# Substitutions in an antibody Fv against a Bacteroidota antibiotic biosynthesis monooxygenase

Target, antibiotic biosynthesis monooxygenase: MPSDHPFAVLYAFHVKPGLQDDFILSWTELTQLIYESEGSCGSRLHRSDDHLYIAYAAWPSRQLWVEASDGEQVKDDATEEALMAAREKMRECCSHIETLHTLETVTDLLE

Starting Fv, heavy (HC) and light (LC) chains, each numbered sequentially: VH: EVKLHQSGAELVNPGASVKISCKAPGYTKILRRMEWVKQRPGHGLEWIGEINAFRFIINYNEKFKDKATFTADTSSNTAYMQLSSLTSDDSAVYYCAKIHKGYWGQGTTVTVSS VL: DIELTQSPSSMYASLGERVTITCKASQDISNELNWFQQKPGKSPKTLIYHADNLADGVPSRFSGSGSGQDYSLIISSLEFEDMGIYYCLQLYELPYTFGGGTKLELK

Backbone model:
């Protein structure tokens, strides 16, 4: 676990009724691809209620996160297709997805 | 360099809706993130929000969440902003932008008749 | 929301003069600040990104500096084509917000 990551993002996922298990599976697949191919530092998914999930996503920097969000980090067509397919699976489980906060890490006491 | 092209000026009646388009011919990643900005004299510049059609994330400025709706059409590689229930306060120049890259459209003037 | 306060709101300056325009944020924004120029009837043109990085095609007489809450745009030797309105913009946290602008007029 990287303990010194200066940047993070909070995302909110509004999940359609009955699709919670499919959402968790597709989120997990997508998040592993993002870690492997876009250079994130990992993420944690939290349930607030049956229809609201919050992810804390760690990144090495704001600039890397911006570049990944713009599609600049992936050069390989097969990898880009895999990311798009995984995103579509997850999107079909959600009514909308939004960014709650972009965060600068000040102190990190997580183990 | 990416050049953003917006649809033309609109003269509309109060209560109507208008839909502004934004595209960049030859740039396939235009839908990855697109910002929308309002400018009118005396009120400065206001960020309306952004759409990332690649990540399926839409973020609205709270001030505009009941006014603006962002969509994208992947077949035409075009981003859209719809403004609803128009009033004279909505008369402004509207920009699409890739703000993080410093690219701005030419602007679309919307005039709501009194 | 993060407020950006630009100073001055307007100014006159002579050709060849060094011009400084300031932008103060209501909180630390970690250099997530851009400067852009807008001429009457034209779309914005980005000058500086990330506080001090000169955008492509922008003359080297423009520079940016600052950190934390306090940022400056500097024109080292004013030219006729530099007239217009200058804005700062923060990209630190949503909603993104703009300064009120600085109108630069030639004396």
């Amino acid at each position: 676990m990287p303990s010194d990551h200066p940047f993070a993002v909070l995302y909110a996922f509004h999940v359609k009724p009955g699709l919670q298990d499919d959402f968790i599976l597709s989120w997990t697949e997508l998040t592993q691809l993002i870690y492997e191919s876009e250079g994130s530092c990992g993420s944690r998914l939290h349930r607030s209620d049956d229809h609201l999930y919050i992810a804390y996503a760690a990144w090495p920097s704001r600039q890397l996160w911006v570049e990944a969000s713009d599609g600049e980090q992936v050069k390989d067509d097969a990898t880009e297709e895999a990311l798009m397919a995984a995103r579509e699976k997850m999107r079909e489980c959600c009514s909308h997805i939004e960014t709650l906060h972009t965060l600068e890490t000040v102190t990190d006491l997580l183990e | 360099e990416v050049k953003l092209h917006q649809s033309g000026a609109e003269l509309v009646n109060p209560g109507a809706s208008v839909k502004i388009s934004c595209k960049a011919p030859g740039y396939t990643k235009i839908l990855r993130r697109m910002e929308w900005v309002k400018q009118r004299p005396g009120h400065g510049l206001e960020w309306i929000g952004e759409i990332n059609a690649f990540r399926f994330i839409i973020n609205y400025n709270e001030k505009f969440k009941d006014k603006a709706t962002f969509t994208a059409d992947t077949s035409s590689n075009t981003a859209y902003m719809q403004l609803s229930s128009l009033t004279s306060d909505d008369s402004a120049v509207y920009y699409c932008a890739k703000i993080h890259k410093g690219y701005w459209g030419q602007g679309t003037t919307v005039t709501v008749s009194s | 929301d993060i407020e950006l306060t630009q100073s001055p709101s307007s100014m006159y300056a002579s050709l060849g003069e060094r011009v400084t325009i300031t932008c103060k944020a209501s909180q630390d924004i970690s250099n997530e600040l851009n400067w852009f120029q807008q001429k009457p009837g034209k779309s914005p043109k980005t000058l500086i990104y990330h506080a001090d990085n000169l955008a492509d095609g922008v003359p080297s007489r423009f520079s940016g500096s600052g950190s934390g809450q306090d940022y400056s745009l500097i024109i080292s030797s004013l030219e006729f084509e530099d007239m217009g309105i200058y804005y700062c913009l923060q990209l630190y946290e949503l909603p993104y917000t703009f300064g009120g602008g600085t109108k630069l007029e030639l004396k």

All structures and outcomes here come from computed predictions, not from measurements of affinity.

## Trial 1: HC Asn59Leu

Does HC Asn59Leu improve on the starting baseline?

Result: No, predicted binding declines. In CDR-H2, HC Asn59 hydrogen-bonds to the backbone and side chain of the target's strand residue Thr99. Leucine makes no lasting contact, and the pose shifts. This strand appears to want a polar partner.

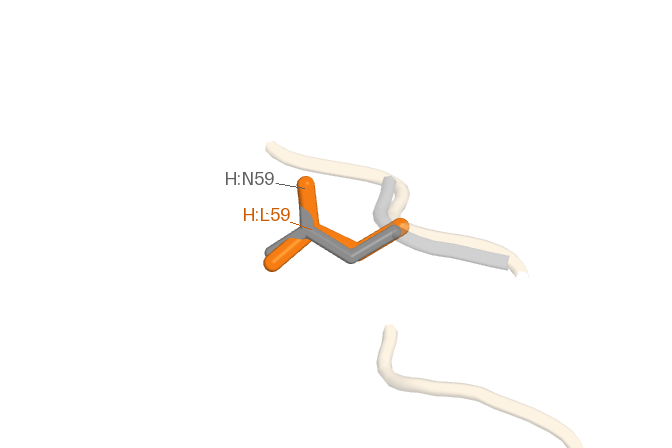
HC Asn59Leu, with the old binder laid onto the new pose, old side chain gray and new orange; target residues, otherwise blue, are too distant to draw. Dashes in these pictures mark polar contacts in a single prediction; only those that persist from model to model count as bonds in the text.

## Trial 2: HC Ile57Arg

Would I regret ordering HC Ile57Arg?

Result: Probably; predicted binding gets far worse. HC Ile57 packs against the target's strand residues Tyr11, Ile97 and Glu98. With arginine, no reliable pose emerges. A long, charged side chain likely fits this partly hydrophobic patch poorly.

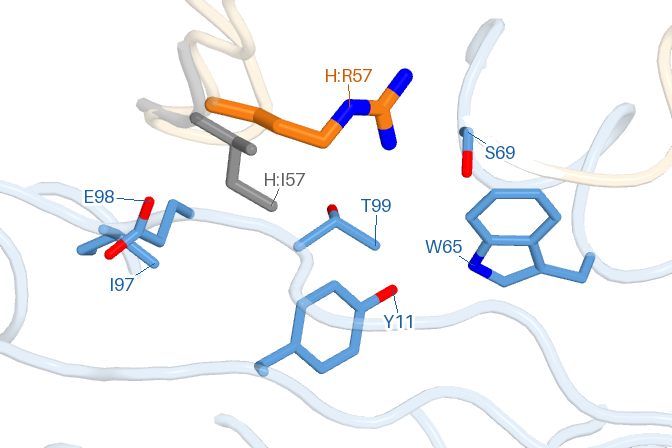
HC Ile57Arg, laid onto the earlier pose, near target Tyr11, Ile97 and Glu98.

## Trial 3: HC Arg33Tyr

Does HC Arg33Tyr hurt binding?

Result: Yes, badly, according to the prediction. In CDR-H1, HC Arg33 forms a salt bridge with target Asp70 and hydrogen-bonds to the Val66 backbone. Tyrosine only rests against target Ser69. Its rigid ring may be awkward beside this helix.

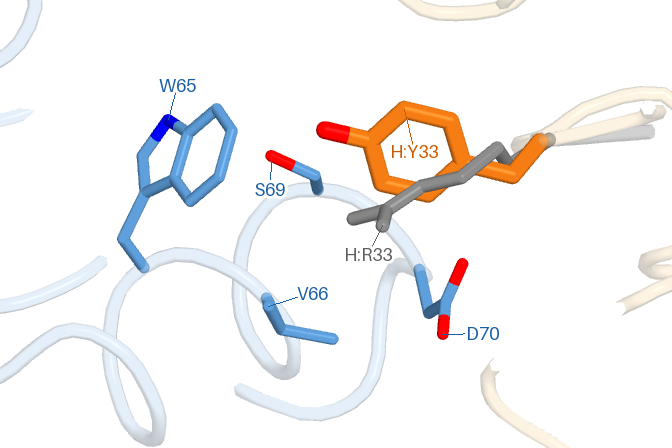
HC Arg33Tyr beside target Val66, Ser69 and Asp70.

## Trial 4: HC Phe54Arg and LC Glu93Ser

Would HC Phe54Arg with LC Glu93Ser hold the target more firmly?

Result: No, the predicted hold is about the same. HC position 54 trades packing on target Met84 and Arg87 for salt bridges to Glu38 and Glu80, although it sits near the like charge of Arg87. In CDR-L3, LC position 93 loses its hydrogen bonds to target His101 and Thr102. This trial cannot separate the effects.

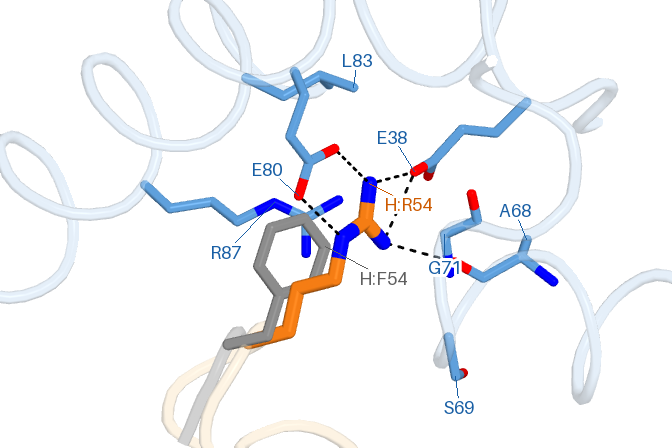
HC Phe54Arg among target Glu38, Glu80 and Arg87.

## Trial 5: HC Phe54Lys

Does HC Phe54Lys bind better than the baseline?

Result: No, predicted binding is on a par. Lysine keeps the packing on target Met84, loses that on Arg87 and forms no salt bridge. The aromatic ring seems dispensable, but positive charge alone brings no gain.

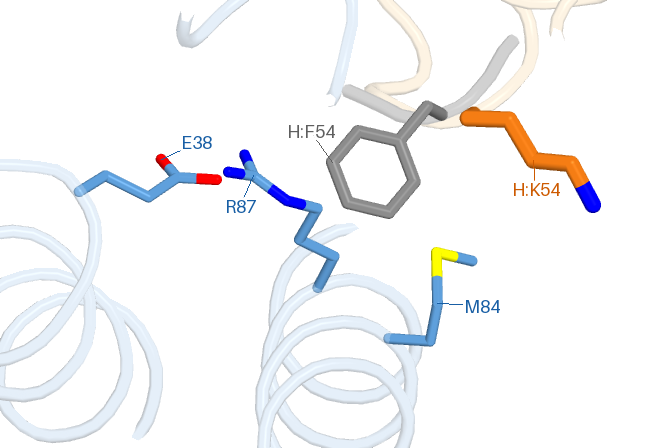
HC Phe54Lys near target Glu38, Met84 and Arg87.

## Trial 6: HC Arg32Gly

Is HC Arg32Gly an order I'd regret?

Result: No, it improves predicted binding and becomes the baseline. HC Arg32 packs on target Asp70 and forms a salt bridge with Glu80, whereas glycine only grazes Asp70. Next door, HC Arg33 swaps its salt bridge with Asp70 for a hydrogen bond from its own backbone, and HC Ile30 gains contact with target Gly71. Removing the side chain may let CDR-H1 settle better against the target.

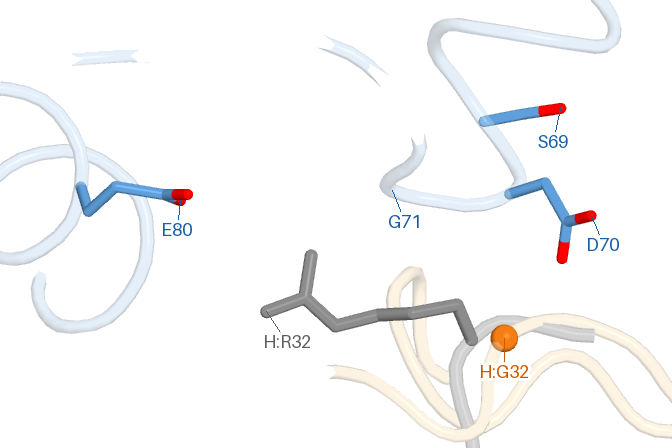
HC Arg32Gly near target Asp70, Gly71 and Glu80.

## Trial 7: HC Phe54Arg and HC Arg55Glu

Do HC Phe54Arg and HC Arg55Glu together harm binding?

Result: No, they are predicted to help, and both join HC Gly32 in the baseline. HC Phe54, by now packed on target Ser69, Gly71 and Arg87, gives way to an arginine that pairs with Glu38 and Glu80 and hydrogen-bonds to the Ala68 and Ser69 backbones.

HC position 55 gives up its own salt bridge to target Glu38 but still touches Ser69, and no longer puts a positive charge beside Arg87. Moving the arginine along plausibly serves the acidic residues better, though neither substitution is tested alone on this baseline.

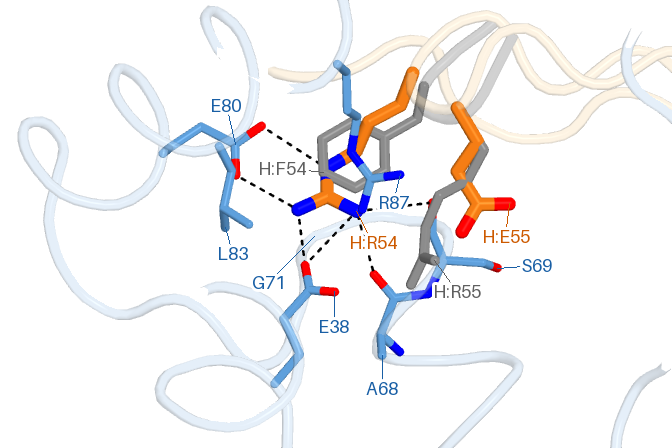
HC Phe54Arg and HC Arg55Glu near target Glu38, Ser69, Glu80 and Arg87.

## Trial 8: HC Ile30Pro

Would HC Ile30Pro give a firmer grip?

Result: No, the modelled grip is much as before. Both side chains merely brush target Asp70 and Glu80, so this CDR-H1 position probably contributes little.

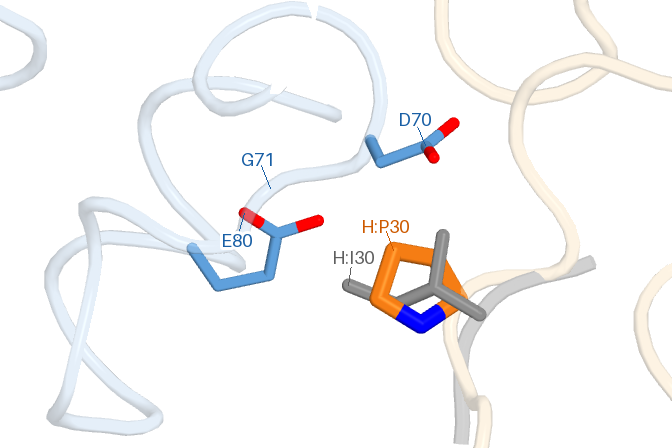
HC Ile30Pro near target Asp70, Gly71 and Glu80.

## Trial 9: LC Ser30Pro

Compared with the baseline, does LC Ser30Pro improve binding?

Result: No, predicted binding stays level. Proline loses this CDR-L1 serine's hydrogen bond to target Glu104. That bond seems expendable, perhaps because LC Tyr92 also bonds to Glu104.

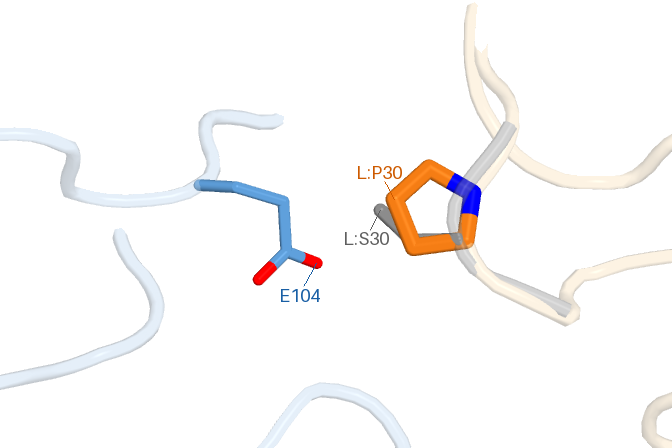
LC Ser30Pro near target Glu104.

## Trial 10: HC His100Gln and LC Glu93Arg

Would I be sorry to order HC His100Gln with LC Glu93Arg?

Result: Probably; predicted binding gets worse. In CDR-H3, glutamine packs on target Val66 just as histidine does. LC Arg93, however, keeps none of the glutamate's contacts with the target's strand residues His101 and Thr102. That makes it the likelier culprit, but the pairing leaves this unproven.

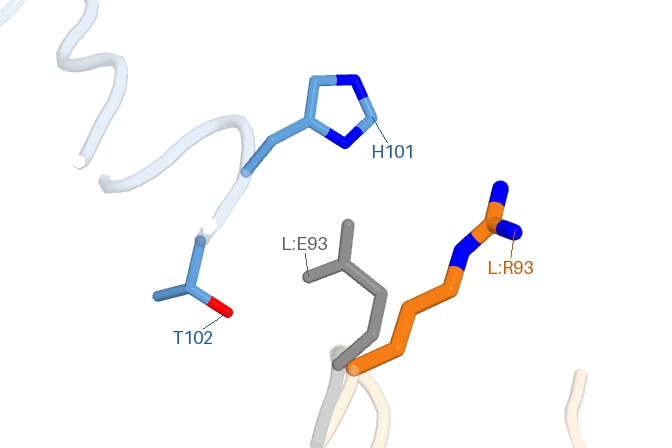
LC Glu93Arg near target His101 and Thr102.

## Trial 11: LC Glu93Ser

Does LC Glu93Ser on its own hurt binding?

Result: No, predicted binding is essentially unchanged. Serine drops the hydrogen bonds to target His101 and Thr102 and only skims the latter. Those bonds apparently add little, so their loss alone would not explain trial 10.

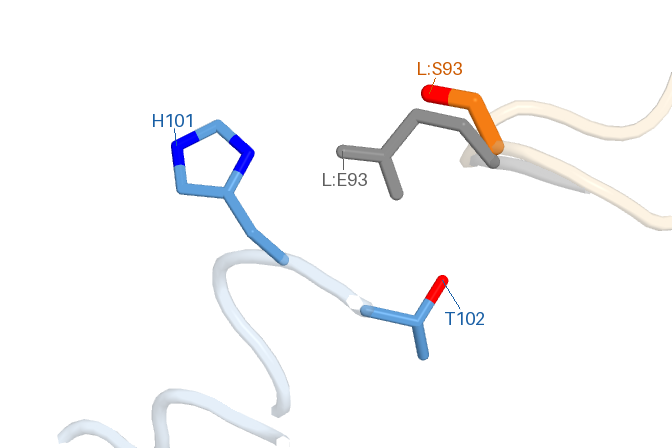
LC Glu93Ser near target His101 and Thr102.

## Trial 12: HC Ile57Met and LC Leu94Ser

Would HC Ile57Met with LC Leu94Ser hold on more tightly?

Result: No, less tightly in the prediction. Methionine keeps isoleucine's contacts with target Tyr11 and Ile97 but loses Glu98, while serine gives up leucine's packing on target Thr99. Both thin the packing along the same strand, and either could be responsible.

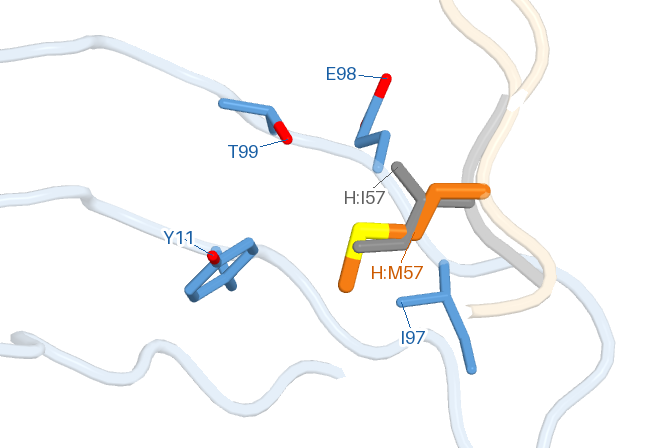
HC Ile57Met near target Tyr11, Ile97 and Glu98.

## Trial 13: LC Glu93Tyr

Does LC Glu93Tyr beat the baseline?

Result: No, predicted binding declines. Tyrosine loses the contacts with target His101 and Thr102, and neighboring LC Leu94 comes off Thr99. Since serine is tolerated here, bulk is a likelier problem than the missing hydrogen bonds, which would also fit arginine in trial 10.

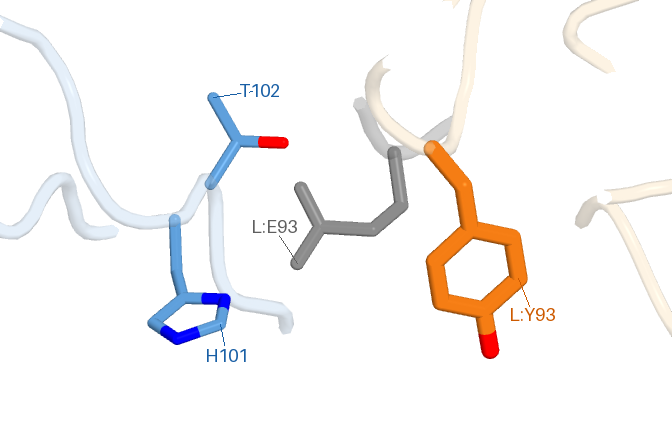
LC Glu93Tyr near target His101 and Thr102.

## Trial 14: HC Arg33Val

Would ordering HC Arg33Val be cause for regret?

Result: Not really; predicted binding is unchanged. Valine loses arginine's hydrogen bond to target Ser69 but keeps the one from its own backbone to Asp70. On this baseline the charge looks unnecessary, suggesting that tyrosine's earlier trouble lies in its shape.

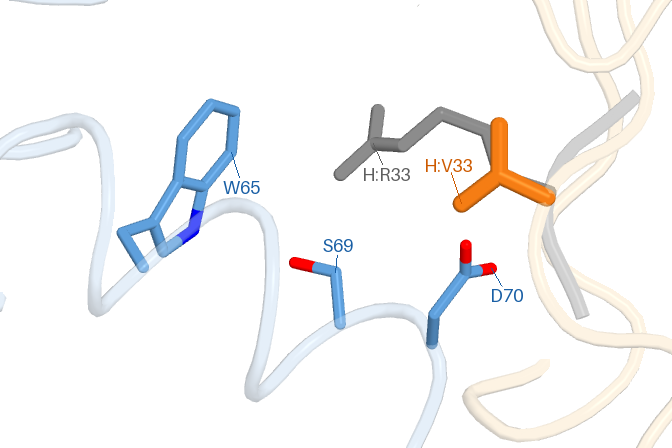
HC Arg33Val beside target Ser69 and Asp70.

## Trial 15: HC Arg33Leu and HC Arg54Gly

Do HC Arg33Leu and HC Arg54Gly weaken binding?

Result: Yes, predicted binding suffers greatly. Leucine trades the hydrogen bond to target Ser69 for packing on Val66 and Ser69. Glycine loses the salt bridges to target Glu38 and Glu80 and the bonds to Ala68 and Ser69, and the pose moves. Given valine's tolerance at HC position 33, losing HC Arg54 is the stronger suspect, though leucine may contribute.

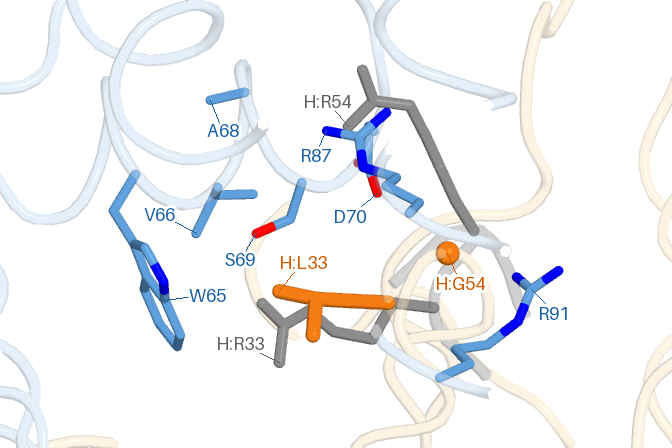
HC Arg54Gly and HC Arg33Leu near target Val66, Ser69, Asp70 and Arg87.

## Trial 16: HC Arg54Glu

Would HC Arg54Glu make the hold firmer?

Result: No, the predicted hold loosens. Glutamate loses arginine's salt bridges and hydrogen bonds, barely reaching target Arg87. Nearby HC Phe56 also loses its packing on target Met84, Arg87 and Glu88. A negative charge probably sits poorly near the target's Glu38 and Glu80.

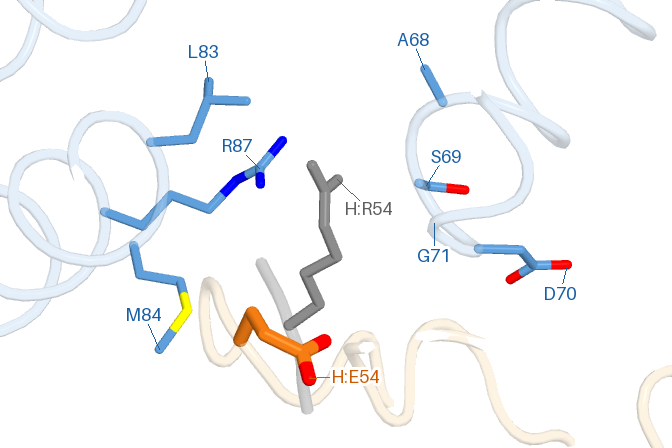
HC Arg54Glu near target Ala68, Ser69 and Arg87.

## What this target wants

The best design is the trial 7 baseline, carrying HC Arg32Gly, HC Phe54Arg and HC Arg55Glu. It is predicted to bind far better than the start, with a confidently modelled interface.

Final sequence: VH: EVKLHQSGAELVNPGASVKISCKAPGYTKILGRMEWVKQRPGHGLEWIGEINAREFIINYNEKFKDKATFTADTSSNTAYMQLSSLTSDDSAVYYCAKIHKGYWGQGTTVTVSS VL: DIELTQSPSSMYASLGERVTITCKASQDISNELNWFQQKPGKSPKTLIYHADNLADGVPSRFSGSGSGQDYSLIISSLEFEDMGIYYCLQLYELPYTFGGGTKLELK

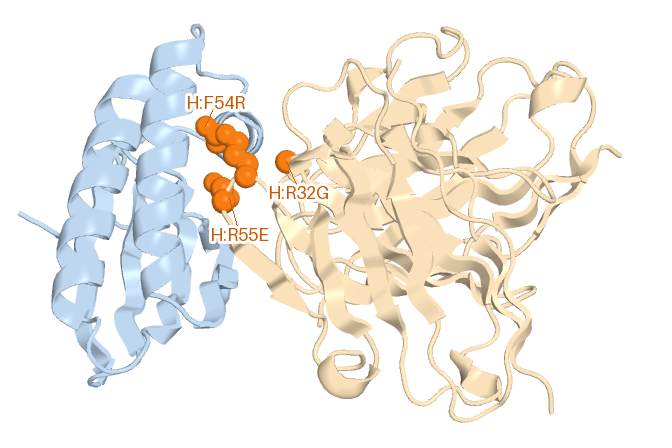
The final complex, target pale blue and binder pale orange, with substituted side chains as orange spheres.

Against the target's helices, the predictions favor glycine at HC 32 and arginine at HC 54, reaching target Glu38 and Glu80, paired with glutamate at HC 55. Along its strands, they favor a branched hydrophobic residue at HC 57 and a hydrogen-bonding asparagine at HC 59. LC Leu94 is worth keeping, though it is never tested alone.

Other contacts go without a direct test: HC Phe56 packs on the helix bearing target Arg87, HC Ile58 pairs backbones with target Ile97, and LC Glu32 and LC Tyr92 engage target Arg62.

The predictions tolerate proline at position 30 of either chain, valine at HC 33 and serine at LC 93. They disfavor tyrosine at HC 33, glutamate at HC 54, arginine at HC 57, leucine at HC 59 and bulky replacements at LC 93.